The surface that the binder covers on its target, a bacterial inner membrane protein, is a hydrophobic patch of methionine, alanine and leucine side chains, carried on helices and bordered by charged residues. All structures and binding effects described here come from computation, and none has been observed in an experiment.

The target sequence, which may be a single domain of the protein, is: MFKIAIGGQLNKNEIQDCLIKYGAGKITSDIFTDMDAAMKVKNGSFDYYVGACQSGAGGALAMAYALIGRDKCATIANALAQPSEANISQLIDQGKKAFGFTNDRVENSVKALCTVLLAEK

The starting minibinder, 69 residues long, is: SDEELELTVPEAEAVMRVLAGQSSELQRAFKGLERMSDEEFEQFLEKARNASGSMAQLARVMKAWRARN

Structure prediction before any mutation:
């Protein structure tokens, strides 16, 4: 069972709907401000942070950088690149805890993340 | 306790910089809050109870920063 804290700037309800759709009953989530979501992961209450922004690299992850640490954050999709299950699997193996993507990549990013997380068991 | 902002000083400062970058109003508030006496800061907290989400978060982080500094 994975607990995902939803932060970032945009599309929080859509992210939660996609986590339910692709989580196979094994992924729960709650919506927070970006600061509170990052705090929940920092203190261990939640396993992963996800967030979306309209454009630009830092908008989804700025609070995660500050509170979780840049070395534990990764952008998994943006306007130039679709998400990759192989890349996400590698990022999780490296200890990444916070994942960002642009708002035009929400469903594909969440689907790919869920696929990888469900395979981790 | 129920203290959600268990931050080191560097972490609190990093969060404050993120918030201050969101608008000129928040940037000015950040600079002013750094110089406030404890009495002035408590008066600001009272006024900020009904402020926007980002201003309220700035106040929370500054309170945590002052408690450690």
């Amino acid at each position: 069972m994975f607990k995902i804290a939803i932060g970032g700037q945009l599309n929080k309800n859509e992210i939660q709907d996609c986590l339910i759709k692709y989580g196979a009953g094994k992924i729960t989530s709650d919506i927070f401000t970006d600061m509170d979501a990052a705090m929940k992961v920092k203190n261990g209450s939640f396993d992963y942070y996800v967030g979306a922004c309209q454009s630009g690299a830092g908008g989804a992850l700025a609070m995660a950088y500050a509170l979780i640490g840049r070395d534990k954050c990764a952008t998994i999709a943006n306007a130039l690149a679709q998400p990759s299950e192989a890349n996400i699997s590698q990022l999780i193996d490296q200890g990444k805890k916070a994942f960002g993507f642009t708002n035009d990549r929400v469903e594909n990013s969440v689907k790919a993340l869920c696929t990888v997380l469900l395979a981790e068991k | 306790s129920d203290e959600e902002l268990e931050l080191t000083v560097p972490e609190a400062e990093a969060v404050m910089r993120v918030l201050a970058g969101q608008s000129s109003e928040l940037q000015r508030a950040f600079k002013g809050l750094e110089r406030m006496s404890d009495e002035e800061f408590e008066q600001f907290l009272e006024k900020a109870r009904n402020a926007s989400g980002s201003m309220a978060q700035l106040a929370r982080v500054m309170k945590a920063w002052r408690a450690r500094n």

On the binder's first helix, Ala14, Val15, Val18 and Leu19 together cover target Met35, Ala62, Met63, Ala66 and Leu67. From the preceding loop, Leu5 and Leu7 lie against target Met39, with Leu7 also reaching Leu67, while Gln57 and Val61 of the second helix rest on target Met35. Salt bridges join binder Glu11 to target Lys42 and binder Arg60 to target Asp36. Every change is in the binder, and each mutant is compared with the parent sequence, the best design up to that point.

E4L+L7H is predicted to impair binding. The mutant cannot be placed reliably on the target, so its contacts are unknown. Glu4 has no steady partner to lose, which suggests that the cost lies in putting a polar histidine where Leu7 meets target Met39 and Leu67.

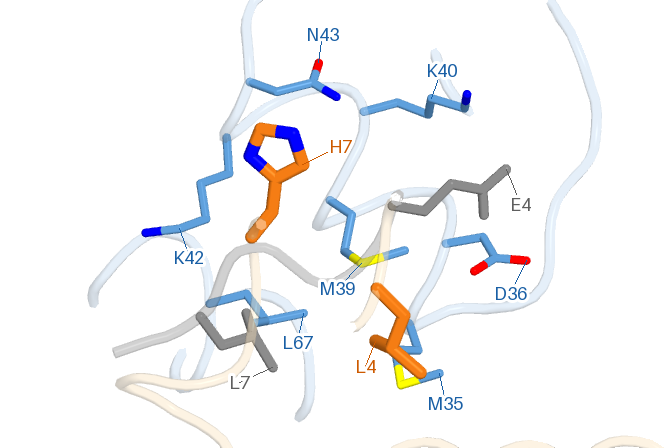
E4L+L7H near target Met39, Asn43 and Leu67, with old side chains in gray, new ones in orange and target residues in blue. Each close-up shows one of several predicted models, with close polar atoms joined by dashes; the text goes by what most predictions agree on, which may be fewer bonds.

With L5A+E6A+L7Y+L19M, computed binding goes down, and again no dependable arrangement emerges. The replaced leucines cover target Met39, Leu67 and Met63, so a poorer hydrophobic fit is plausible, though no single change can be blamed.

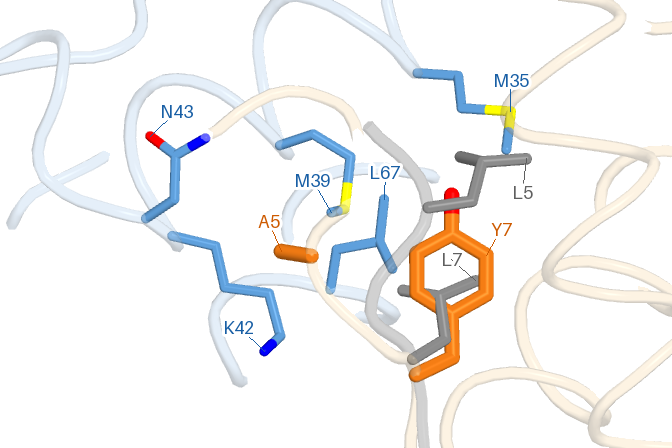
L5A and L7Y beside target Met39, Lys42 and Leu67.

A12M+G53E comes out far ahead in the prediction and becomes the parent sequence. The new side chains hardly explain this, since Met12 has no steady target contact and Glu53 only grazes target Thr33. The binder as a whole shifts, however. Its Val61 leaves target Met35, its Gln22 and Glu25 hydrogen-bond to target Asp34 and Gln9 respectively, and its Gln43 meets target Leu10. The gain may come from this wider footprint.

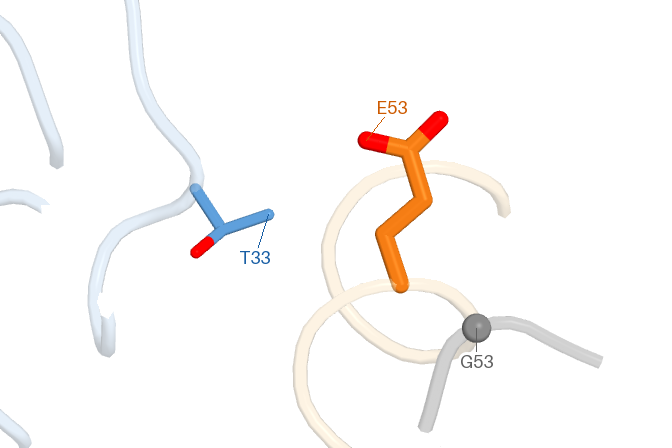
G53E next to target Thr33.

Predicted binding is greatly reduced for L5D+L58F. Leu58 sits against target Met35, whereas the phenylalanine finds no steady contact, and Asp5 gives up a faint touch on target Met39. The binder moves and loses the hydrogen bonds from its Gln22 and Glu25, perhaps because a rigid ring cannot occupy the leucine's space.

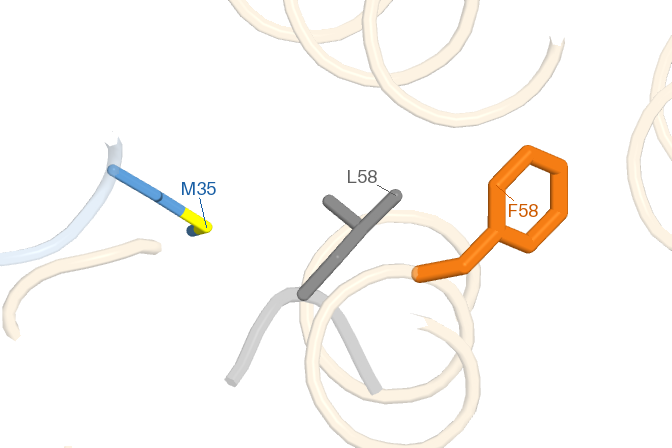
L58F next to target Met35.

Q43L+E46Y+E53N+Q57A is expected to be a much weaker binder. In the parent sequence, Gln43 hydrogen-bonds to target Gln54, and Glu46 to the backbone of target Asn11 and Lys12. All the new residues touch the target, but these bonds are gone. A carboxylate is well suited to backbone NH groups, and laying Tyr46 against target Gln9 and Lys12 is probably a poor substitute.

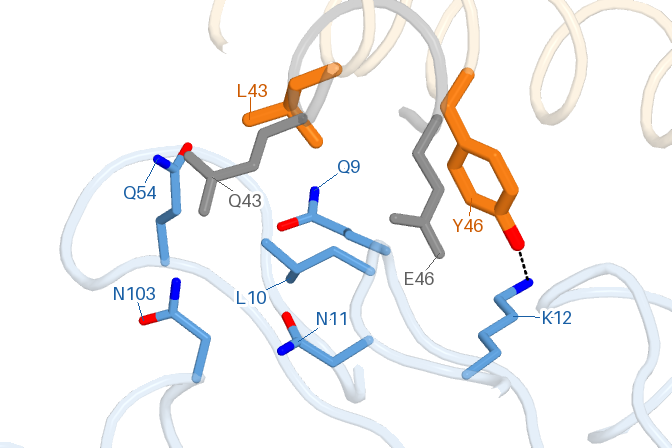
Q43L and E46Y among target Gln9, Leu10, Asn11, Lys12 and Gln54.

S23L+N50D leaves predicted binding about unchanged, and the parent sequence is kept. Position 23 stays off the interface. Asn50 hydrogen-bonds to target Lys12 and Asp34; aspartate retains the bond to the Asp34 backbone and forms a salt bridge with Lys12, but brings its charge close to that of Asp34. Attraction and repulsion may roughly cancel.

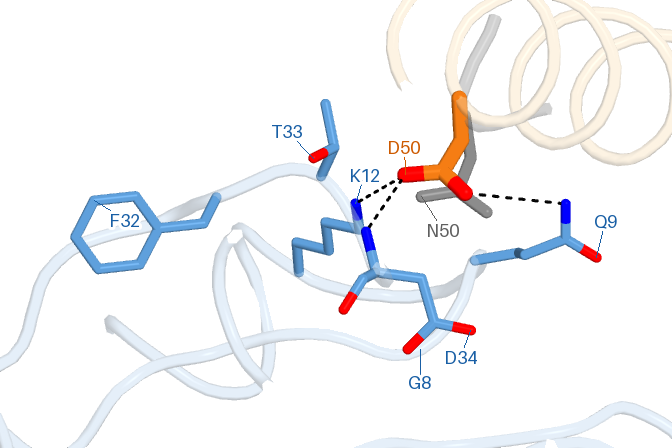
N50D with target Gln9, Lys12, Thr33 and Asp34.

L5D+E53K+S54D+Q57H falls behind in the prediction. Ser54 hydrogen-bonds to target Asp34, while Asp54 bonds instead to target Thr33 and the Met35 backbone, near the like charge of Asp36. Although His57 gains a hydrogen bond to target Asp36, the binder shifts and its Gln22 and Glu25 lose theirs. This acidic stretch of the target may disfavor another carboxylate at position 54.

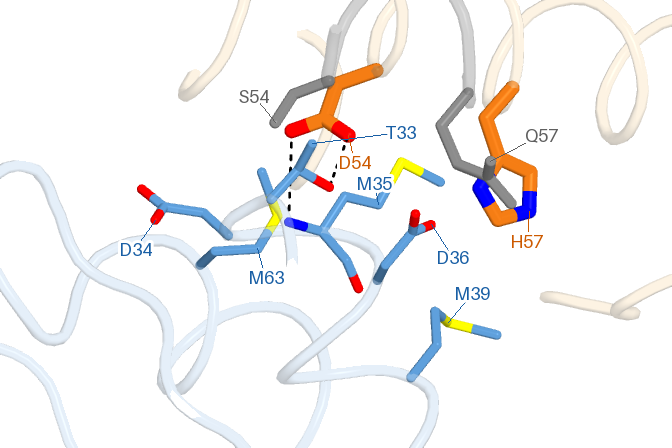
S54D and Q57H facing target Thr33, Asp34, Met35 and Asp36.

For E46Y+V61Y, computed binding goes down. Tyr61 adds target Met35 to the valine's contact with Met39, but Tyr46 merely leans on target Lys12, without the glutamate's backbone hydrogen bonds. The extra packing apparently fails to make up for them.

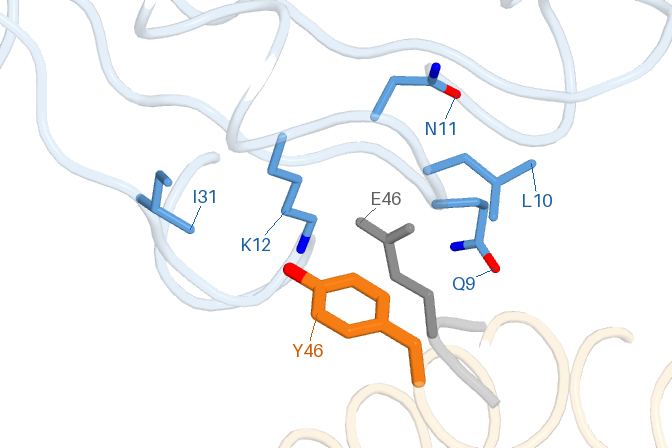
E46Y beside target Leu10, Asn11 and Lys12.

E3P+S54D+Q57H+V61I is predicted to impair binding severely. Asp54 and His57 behave much as before, and Ile61 only brushes target Met35 where valine lay on Met39. Binder Glu4, Glu53 and Asp54 all end up near target Asp36, making charge repulsion a likely contributor.

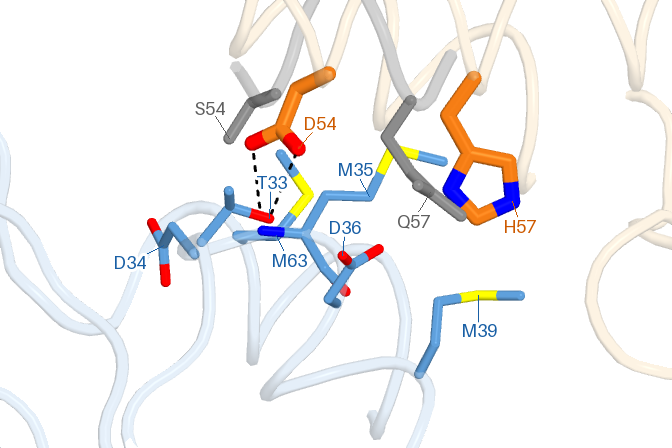
S54D and Q57H near target Thr33, Met35 and Asp36.

Predicted binding is reduced with E25D+K47E. The shorter Asp25 no longer reaches target Gln9. Lys47 lies along target Gln9 and hydrogen-bonds to Gln54, whereas Glu47 contacts only target Leu10. Either lost bond could matter.

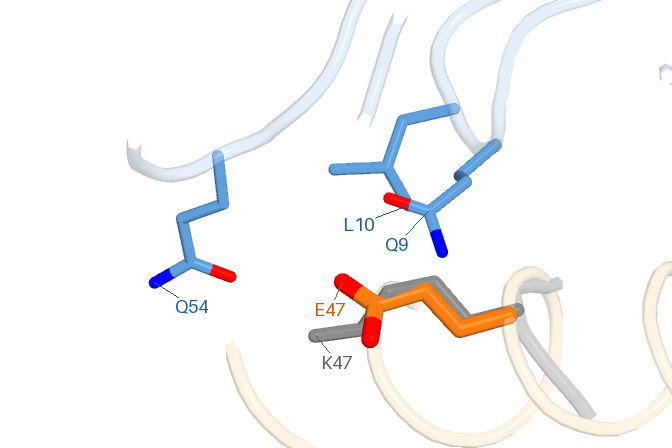
K47E with target Gln9, Leu10 and Gln54.

V15L+Q43R+E46L+K47M comes out far behind in the prediction, with no trustworthy placement on the target. It enlarges Val15, which nestles among target Met35, Met63 and Leu67, while replacing the residues that hydrogen-bond to target Asn11, Lys12 and Gln54. These effects cannot be separated.

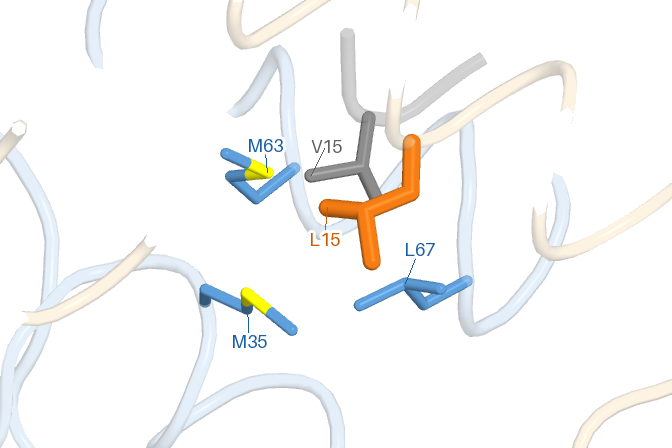
V15L among target Met35, Met63 and Leu67.

Computed binding drops steeply for V15Y+V61F, and the bound geometry is again uncertain. Both valines face hydrophobic target residues, Val15 in the middle of the patch and Val61 at target Met39. Aromatic rings may be too bulky to let the helices settle there.

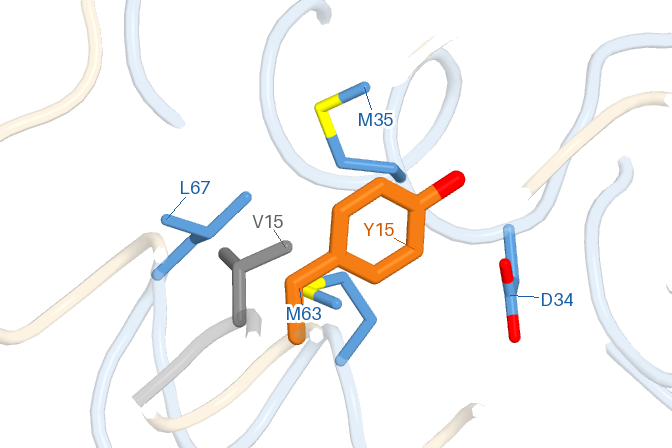
V15Y facing target Met35, Met63 and Leu67.

L5D+Q27K+Q43Y+W65H is expected to be a stronger binder and is carried forward as the parent sequence. Tyr43 trades the glutamine's hydrogen bond to target Gln54 for packing against both Leu10 and Gln54, a role that suits a broad ring. Asp5 only skims target Met39, as leucine did, and positions 27 and 65 have no steady contact. Elsewhere, binder Glu4 settles against target Asn43, and binder Val61 leaves Met39. Tyr43 is the most visible difference, but its contribution is not isolated.

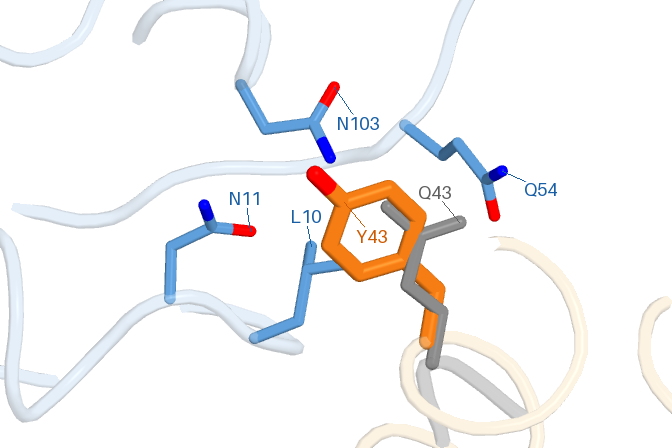
Q43Y beside target Leu10 and Gln54.

With Q22R+Q57L, predicted binding is sharply reduced. The new contacts look reasonable: Arg22 turns a hydrogen bond with target Asp34 into a salt bridge, and Leu57 spreads over target Met35, Asp36 and Met39. However, leucine cannot keep the hydrogen bond that Gln57 now gives target Asp36, and binder Glu25 and Glu46 lose their bonds to target Gln9 and Asn11. These losses may outweigh the gains.

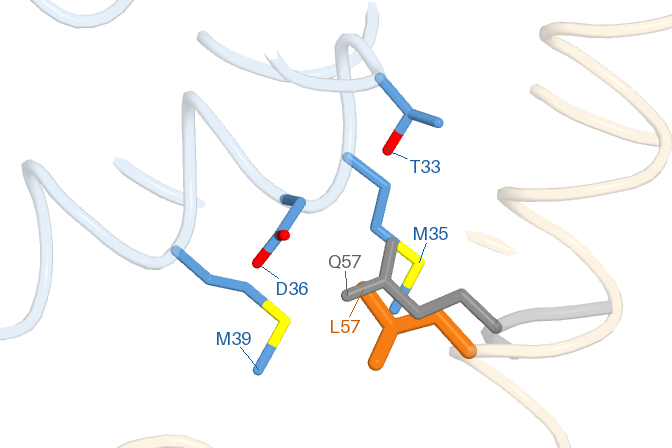
Q57L over target Met35, Asp36 and Met39.

L7W+Y43N is predicted to impair binding. Trp7 keeps the leucine's partners and adds target Met35, but binder Ala14 comes away from target Ala66, as though the larger ring were propping up the helix. Asn43 retains target Leu10 and loses the tyrosine's contact with Gln54.

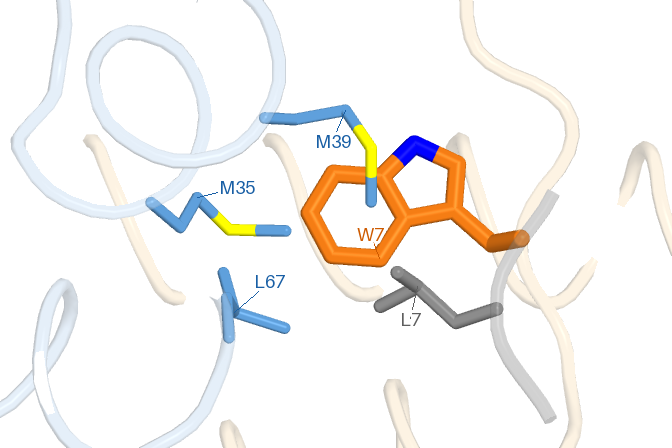
L7W with target Met35, Met39 and Leu67.

For L7Y+K47L, computed binding goes down a long way. Tyr7 also reaches target Met35 and hydrogen-bonds to its backbone, yet binder Ala14 again leaves target Ala66. Leu47 has only a glancing contact with target Gln9 and cannot donate the lysine's hydrogen bond to Gln54. Both changes may contribute.

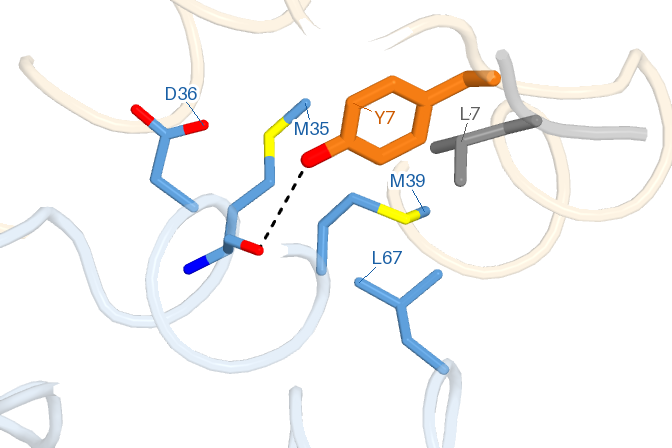
L7Y near target Met35, Met39 and Leu67.

E4D+E46I is expected to be a far weaker binder. The shorter Asp4 scarcely meets target Asn43, which Glu4 holds through packing and a backbone hydrogen bond. Ile46 loses target Leu10 and the bond to the Asn11 backbone, and its neighbor Lys47 slips off target Gln9 and Leu10. This fits a role for Glu46 in anchoring the second helix to that loop.

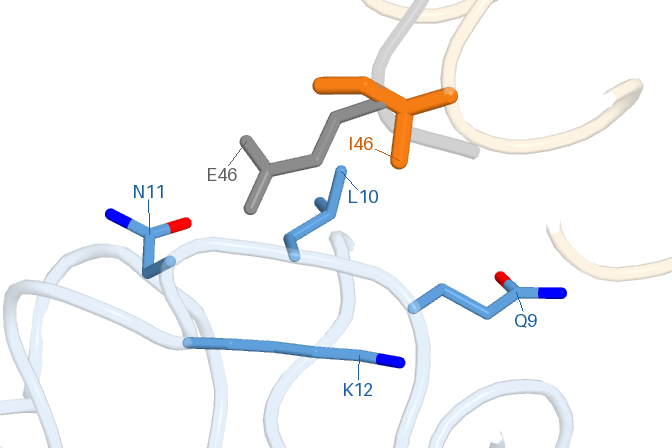
E46I beside target Gln9, Leu10, Asn11 and Lys12.

D5L+K47V+N50Y+V61I comes out behind in the prediction. Leu5 gains packing on target Met35, Asp36 and Met39, but Val47 loses the hydrogen bond to target Gln54. Tyr50 still bonds to the side chain of target Asp34, though no longer to its backbone or to Lys12. Binder Leu7 and Leu19 also part from target Leu67 and Met63, suggesting a poorer overall fit.

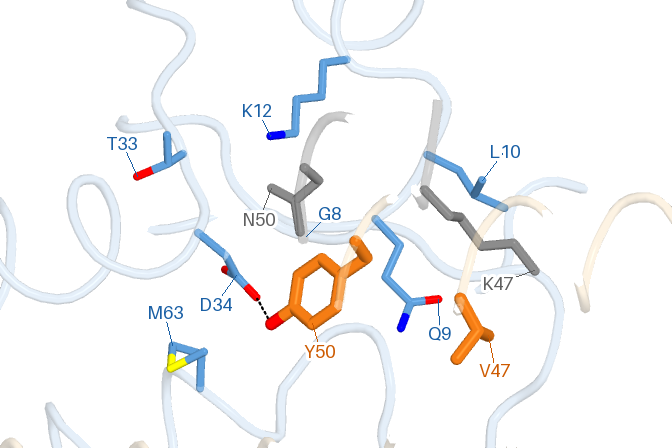
K47V and N50Y with target Gln9, Leu10, Lys12 and Asp34.

Predicted binding is greatly reduced for E4S+A14W+Q22H+Y43S, which yields no reliable complex. Tryptophan may not fit where Ala14 meets target Ala66, but the residues contacting target Asn43, Asp34, Leu10 and Gln54 change too, so the cause remains open.

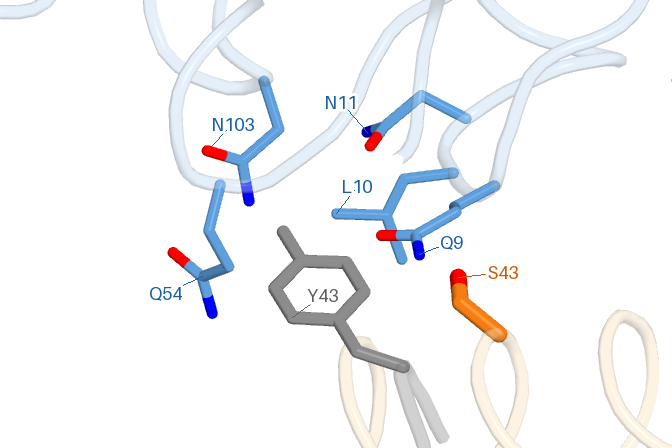
Y43S near target Leu10 and Gln54.

The best design overall combines A12M+G53E with L5D+Q27K+Q43Y+W65H. Its interface is modelled with confidence, and its predicted binding is far better than that of the starting design. Its sequence is: SDEEDELTVPEMEAVMRVLAGQSSELKRAFKGLERMSDEEFEYFLEKARNASESMAQLARVMKAHRARN

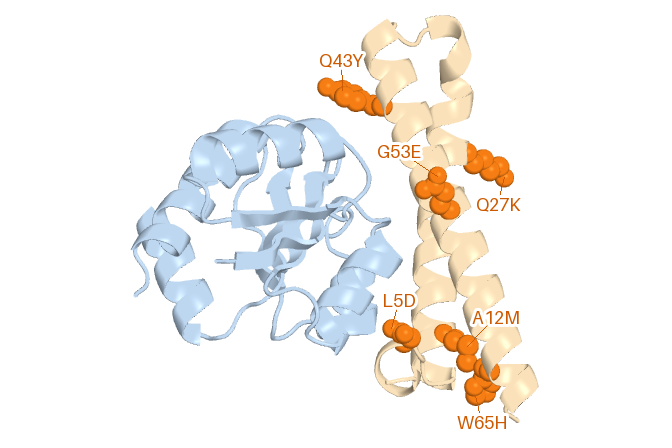
The final complex, with the target in pale blue, the binder in pale orange and side chains that differ from the start as orange spheres.

Against this target, the predictions favor compact aliphatic side chains over the hydrophobic patch. Binder Leu7, Ala14, Val15, Val18, Leu19 and Leu58 together cover target Met35, Met39, Ala62, Met63, Ala66 and Leu67. Every mutant with an aromatic ring at binder position 7, 14, 15, 58 or 61 falls behind, even when the ring adds contacts. A ring is accommodated at position 43, where tyrosine lies on target Leu10 and Gln54.

Around the patch, the predictions favor polar side chains of matching reach. Binder Glu46 engages the backbone of target Asn11, Lys47 bonds to target Gln54, and Glu25 to target Gln9. Neutral hydrogen-bonding residues suit the acidic stretch, with binder Gln22, Asn50 and Ser54 at target Asp34 and binder Gln57 at target Asp36, while binder Glu4 and Glu11 hold target Asn43 and Lys42. Hydrophobic replacements at positions 46, 47 and 57 appear best avoided, as does aspartate at position 54, close to target Asp36. Because every mutant carries several changes, these preferences are inferences from combinations, but together they point to preserving the hydrogen-bonded rim over adding bulk to the hydrophobic center.